# A nanobody against a helical face of a DUF465 protein

A lone phenylalanine stood out among the mostly polar and charged side chains of a helical site on the target, a DUF465 domain-containing protein from Chloracidobacterium.

Target sequence: MSLATLEALRQQLFQTHAEYRSLVREHQRAEARLQEILALSHPRPDEIEESALLKRRKLYLKDRMEEILRRHQVEVAV

Starting nanobody (VHH): QGQLVESGGGLVQPGGSLRLSCADAGDLFSIFTMAWYRQAPGKERELVARILTSGFAIYADFVKGRFTISRDNAKSTLYLQMNSLKPEDTAMYYCARKAFDDEPYSYWGQGTRVTVSA

In silico complex, binder last:
Amino acid sequence: MSLATLEALRQQLFQTHAEYRSLVREHQRAEARLQEILALSHPRPDEIEESALLKRRKLYLKDRMEEILRRHQVEVAV
Amino acid sequence: QGQLVESGGGLVQPGGSLRLSCADAGDLFSIFTMAWYRQAPGKERELVARILTSGFAIYADFVKGRFTISRDNAKSTLYLQMNSLKPEDTAMYYCARKAFDDEPYSYWGQGTRVTVSA
């Protein structure tokens, strides 16, 4: 699947699929917090631990989004 | 399909200012991370700045407060305000977008040229 086709399917799901939309928003929040921590010159140990948890959270959220994407891709494909 | 069109480049004296714009013809501009990249002659393309959907901006070290990235979701437009321009800022400037931080950019503009010389 091309990047353009993938992006179109993601946009469709964002507009029509509540769980997918929630996962995208959760991923965006995790990314924003992660980037805030990464910008710190001297992060505290709890912030370092938080960044590791955020990276794992983002991977989990991405896996769930991809599962939904695959399900819809199969249902639409010929 | 998304298409990105940059504008605002030109010839400017050192110390001058330019404002670059990038219009995104695609849907749902507000859900993408947007970025400016540049490529000077003989050099590799390098990140200038990116802006998350939250509005959080990340800048390359060489920017040092001289440039400001911003977005206007109502107009589906990305901006780069460039102040205190130096000859080393001479480059082709590209905008790009991506859905997630761990993916390649899905669309790139064709670029706008910025030349900083006396």

Numbering is sequential along each chain, with no antibody scheme, and residues are the nanobody's unless assigned to the target. All structures and outcomes came from computation, and no affinity was measured.

In the starting model, CDR1 lay against target E7, Q11, F14 and Q15, CDR2 covered the stretch from target Q28 to E36, and CDR3 reached the basic target residues R10, K58 and K62. Each mutant was built on and compared with the baseline, the best design so far.

## 1. F100E + D102A

F100E + D102A, in CDR3, was predicted to weaken binding greatly. F100 had packed against target R10, H27, K62 and M65, while D102 formed a salt bridge with target K62. With both the ring and the bridge removed, no reliable pose emerged, and their costs could not be separated.

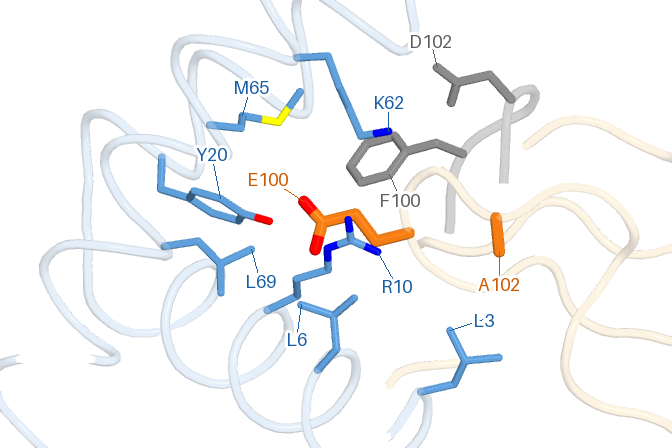
F100E + D102A overlaid on the earlier pose near target R10, K62 and M65, with old side chains gray, new ones orange and target residues blue. Dashes in these pictures mark polar contacts in a single prediction; the discussion ignores those that don't recur across predictions.

## 2. F32E

F32E, in CDR1, was expected to hurt. The ring had rested on target E7, and the mutant could not be placed with confidence. Glutamate probably introduced repulsion as well as removing a packing surface.

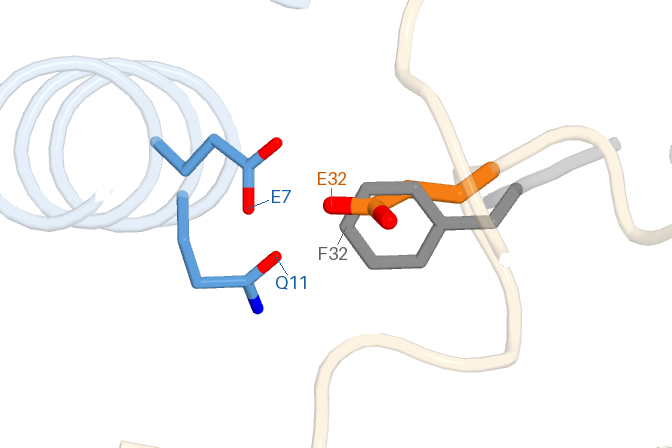
F32E beside target E7 and Q11.

## 3. F100Y

F100Y gave a large predicted loss. One added hydroxyl left the pose uncertain, suggesting that the niche formed by target R10, H27, K62 and M65 lacked either room or a partner for a polar tip.

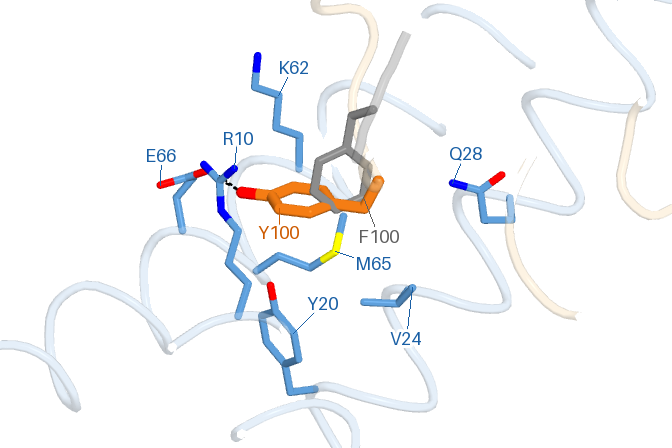
F100Y among target R10, Y20, K62 and M65.

## 4. R50K + Y105L + Y107F

R50K + Y105L + Y107F was expected to hurt badly. R50 had only grazed target E31 and Q35, Y105 target L3, and Y107 target A4 and E7. Such light contacts did not explain why a dependable pose disappeared.

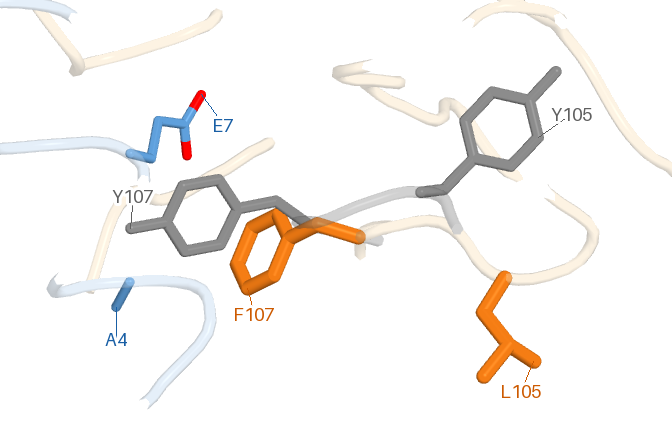
Y105L + Y107F superimposed on the earlier pose, by target A4 and E7.

## 5. D101E

D101E, in CDR3, was predicted to strengthen binding and became the baseline. Aspartate had formed a salt bridge with target K58 but sat close to the negative charge of target E31. Glutamate kept the packing on that residue while losing both the bridge and the close approach of charges. Relief from repulsion may have outweighed the lost bridge.

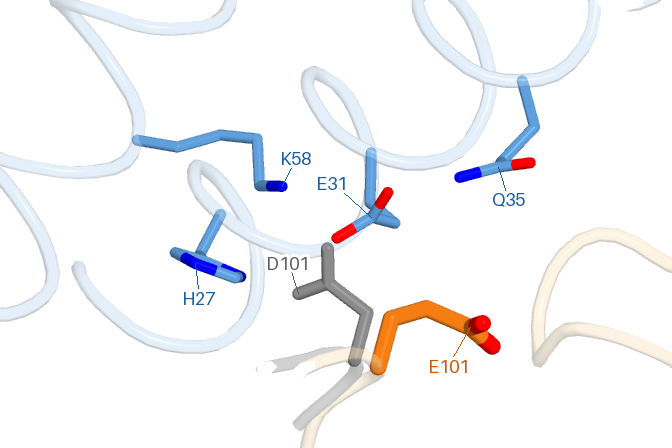
D101E with target H27, E31, Q35 and K58.

## 6. L28I + F56Y + E101D

A large predicted loss followed L28I + F56Y + E101D. I28 retained leucine's contacts with target Q11, F14 and Q15, and Y56 kept its packing while adding a hydrogen bond to the backbone of target Q35. D101 again put its charge beside target E31, a likely contributor given the previous mutant.

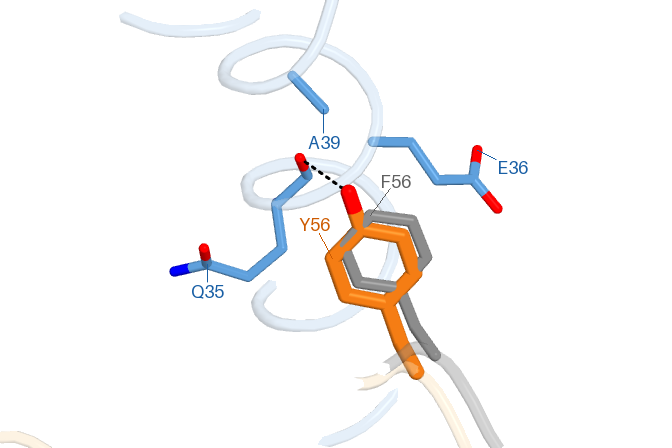
F56Y against target Q35, E36 and A39.

## 7. L52F + T53E + I58V

L52F + T53E + I58V, all in CDR2, was predicted to weaken binding sharply. L52 had lain on target E31, A32 and Q35, T53 on target Q28, and I58 on target Q35. No convincing pose remained, perhaps because the fit changed while an acid was added near an acidic stretch.

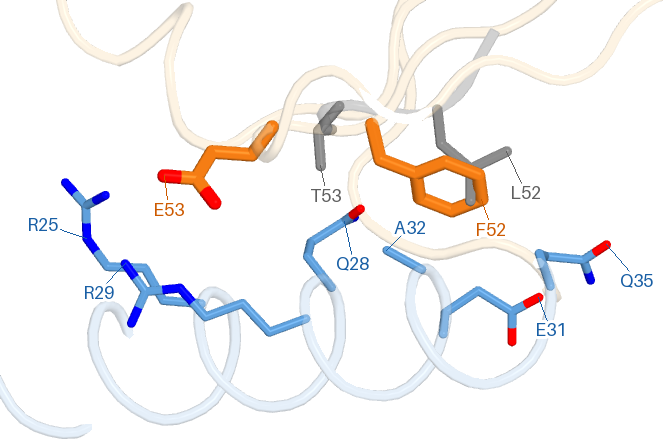
L52F + T53E facing target Q28, E31, A32 and Q35.

## 8. S30K + R50G

S30K + R50G was expected to hurt severely. S30 had merely brushed target Q28, and R50 target Q35, yet the mutant had no trustworthy placement. The contacts offered little explanation.

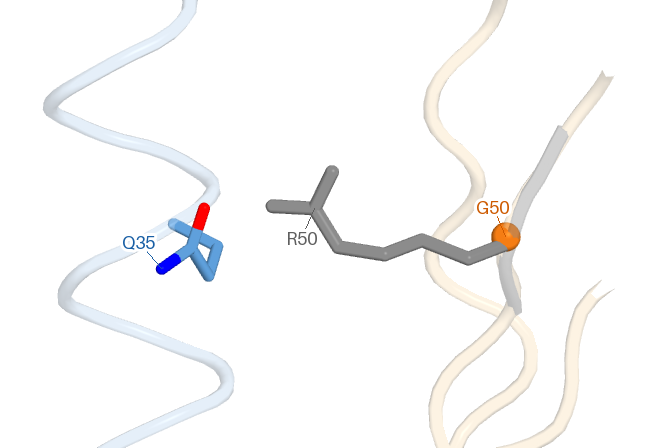
R50G laid onto the earlier pose near target Q35.

## 9. K98R + E101D + S106A

K98R + E101D + S106A brought a predicted loss. Neither residue at 98 made a lasting target contact. A106 still packed on target L3 but lost serine's hydrogen bond to target E7, and D101 regained the bridge to target K58 along with its proximity to the charge of target E31. Either change could have contributed.

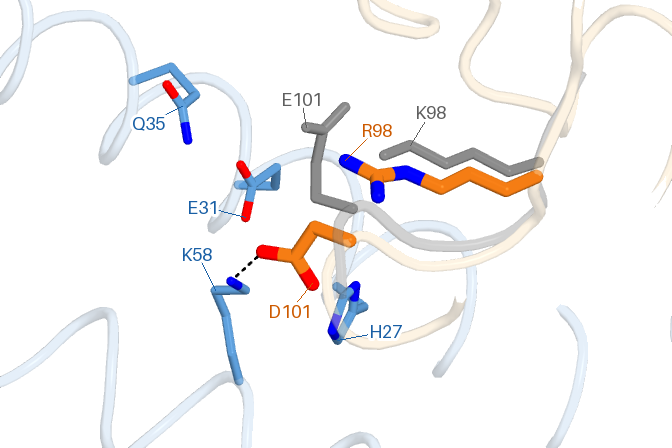
K98R + E101D, with target H27, E31 and K58.

## 10. A57T + K98I + Y105F

A57T + K98I + Y105F was predicted to weaken binding substantially. A57 and K98 had no persistent target contacts, and Y105 only skimmed target L3. The pose became unreliable for reasons the interface did not reveal.

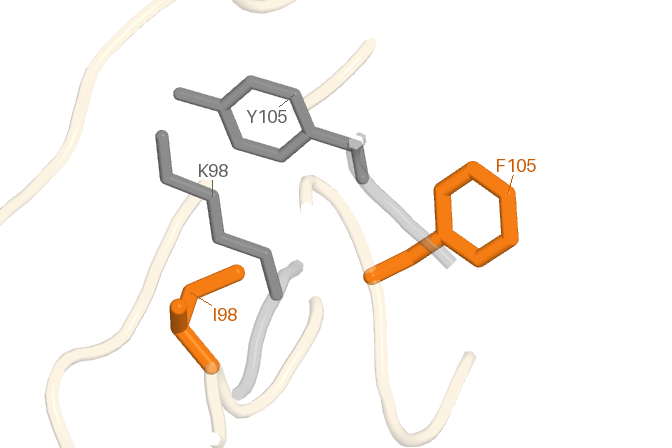
K98I + Y105F, with no target residue near enough to draw.

## 11. S30D + A99Y + S106L

S30D + A99Y + S106L was expected to hurt. Y99 added packing on target E7 and R10 and a backbone hydrogen bond to target Q28, while D30 made no steady contact. However, L106 could not keep the hydrogen bond to target E7, L28 left target Q15, and F32 left target E7. These losses apparently outweighed the additions.

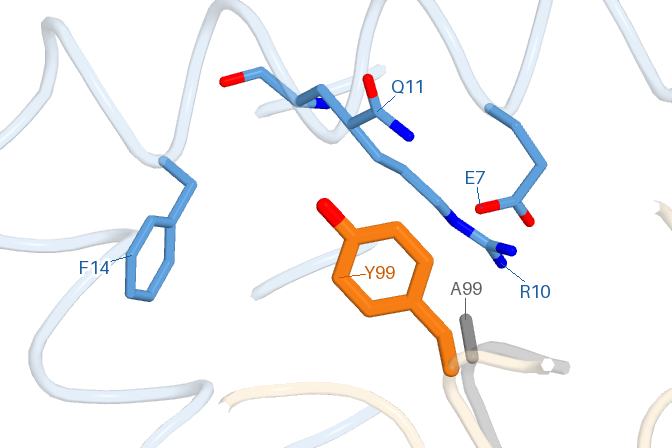
A99Y near target E7, R10, Q11 and F14.

## 12. S30T + I31Y

S30T + I31Y, in CDR1, gave a predicted gain and was carried forward. Where serine had hardly reached the target, T30 hydrogen-bonded to target R25 and Q28. Y31 extended isoleucine's packing on target F14 to target Q11 and V24, and its backbone bonded to target Q28. Together they seemingly compensated for F32 and R97 losing their hold on target E7, and S106 on target L3.

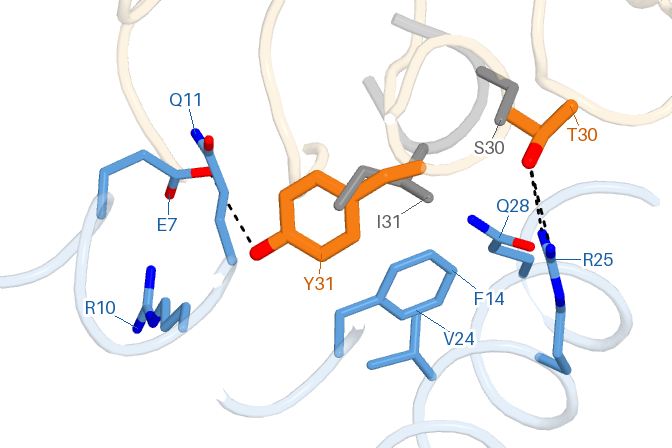
S30T + I31Y amid target Q11, F14, V24, R25 and Q28.

## 13. F56Y + I58Y + E101D

F56Y + I58Y + E101D produced a heavy predicted loss. The original residues had packed along target E31, Q35 and E36, and the mutant found no secure pose. Crowding around target Q35 may have compounded the cost of aspartate at 101.

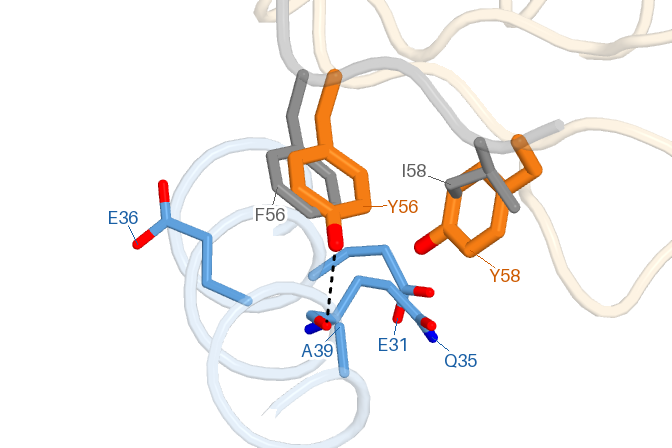
F56Y + I58Y along target E31, Q35, E36 and A39.

## 14. Y31N + F32Q + E101K

Y31N + F32Q + E101K was predicted to weaken binding greatly. It removed the ring covering target Q11, F14 and V24, replaced the lightly engaged F32, and reversed the charge next to target E31. With the pose unresolved, no single cause could be assigned.

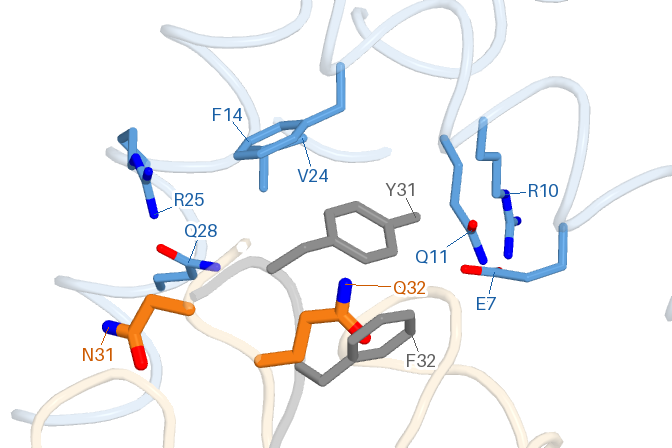
Y31N + F32Q placed on the earlier pose, with target E7, Q11, F14 and V24.

## 15. Y31I + A99F + S106T

Y31I + A99F + S106T was expected to help and became the baseline. I31 packed only on target F14, but F99 reached target R10 and V24, plausibly filling space that tyrosine had vacated. T106 packed on target L3 and E7 and hydrogen-bonded to the latter. F32, R97 and Y107 also engaged target E7, although T30 lost its backbone bond to target Q28.

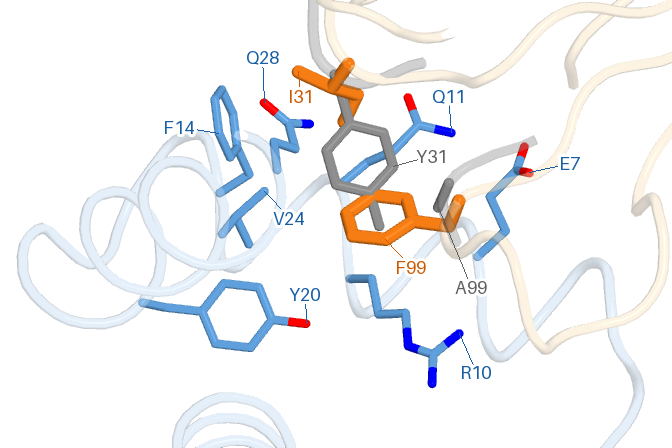
Y31I + A99F around target R10, F14, V24 and Q28.

## 16. S54L + F56W + T106L

For S54L + F56W + T106L, the predicted loss was large. L54 gained packing on target R29 and A32, and W56 reached target A39, but L52 slipped off target A32 and L106 gave up the hydrogen bond to target E7. Extra hydrophobic contact did not appear to repay those losses.

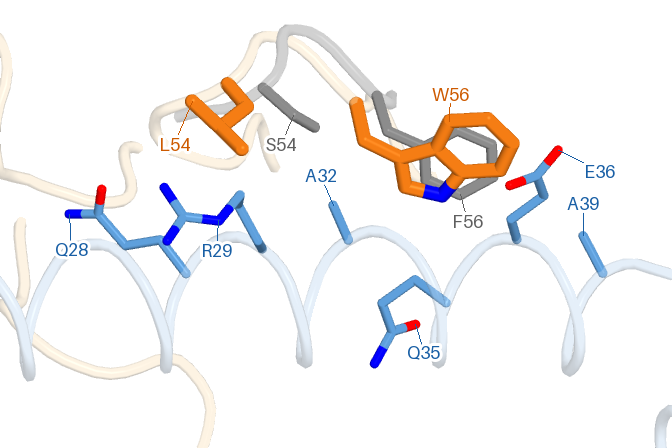
S54L + F56W over target R29, A32, Q35, E36 and A39.

## 17. L28I + I31L + T33V

L28I + I31L + T33V was predicted to strengthen binding, and all three mutations were kept. I28 stayed on target Q15 and traded packing on target Q11 and F14 for a backbone hydrogen bond to that Q11. L31 covered target Q11 and F14, while position 33 remained out of steady contact. D27 also settled on target Q11, albeit near the like charge of target E7, and L52 left target A32. A better fit around target Q11 was a plausible explanation.

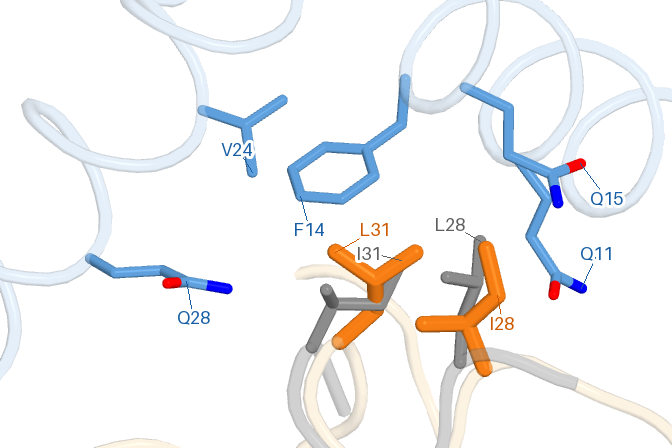
L28I + I31L next to target Q11, F14 and Q15.

## 18. F32Q

F32Q was expected to hurt considerably. Phenylalanine had packed on target E7 and Q11, whereas glutamine scarcely reached the former. D27's packing and I28's backbone bond to target Q11 also went, suggesting that the ring helped position CDR1.

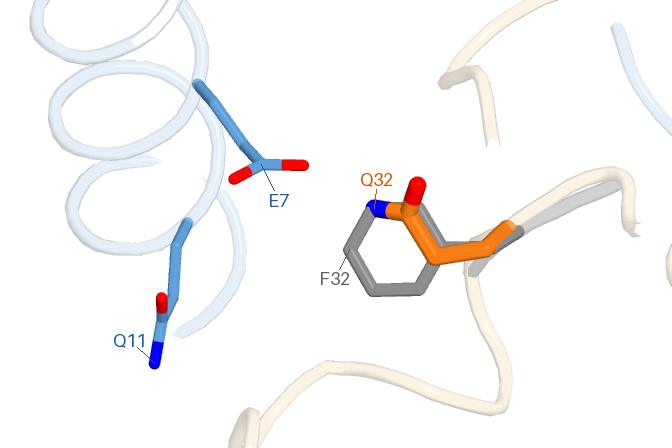
F32Q alongside target E7 and Q11.

## 19. L31V

L31V led to a large predicted loss. The shorter valine held target F14 but lost target Q11, as did D27, and I28 exchanged its backbone bond for packing. In this version of the loop, leucine's reach seemed important.

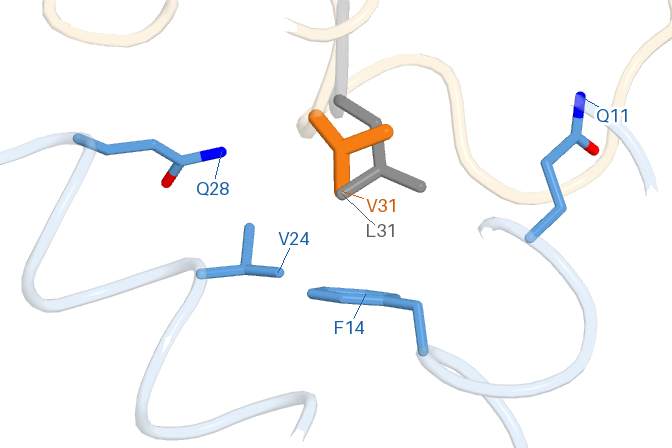
L31V with target Q11, F14, V24 and Q28.

## What the predictions favored

The best design was mutant 17, predicted to bind far more strongly than the start. It carried L28I + S30T + I31L + T33V + A99F + D101E + S106T.

Final sequence: QGQLVESGGGLVQPGGSLRLSCADAGDIFTLFVMAWYRQAPGKERELVARILTSGFAIYADFVKGRFTISRDNAKSTLYLQMNSLKPEDTAMYYCARKFFEDEPYTYWGQGTRVTVSA

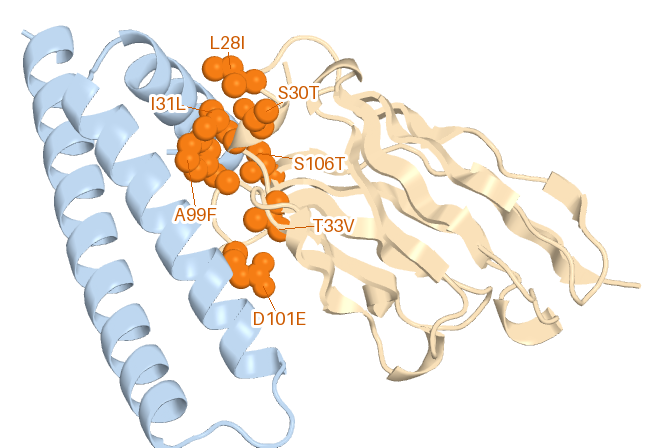
The final complex, with the target pale blue, the nanobody pale orange and side chains differing from the start as orange spheres.

Polar as the site was, the predictions favored closely fitted hydrophobic side chains: leucine at 31 on target Q11 and F14, phenylalanine at 32 on target E7 and Q11, and phenylalanine at 100 among target R10, H27, K62 and M65. At 101 they preferred glutamate to aspartate. Single mutations supported each of these preferences.

Evidence for the rest came from combined mutations or contacts alone. It pointed to isoleucine at 28, phenylalanine at 99 and a small hydroxyl-bearing residue at 106 to bond with target E7. L52, T53, F56 and I58 supplied the CDR2 packing, while salt bridges joined R97 to target E7, D102 to target K62, and E103 to target R10 and K62.

The predictions argued against polar replacements at 32, valine at 31, tyrosine at 100 and aspartate at 101. More tentatively, they also disfavored leucine at 106, added bulk in CDR2, and changes at the lightly contacting R50 and Y105.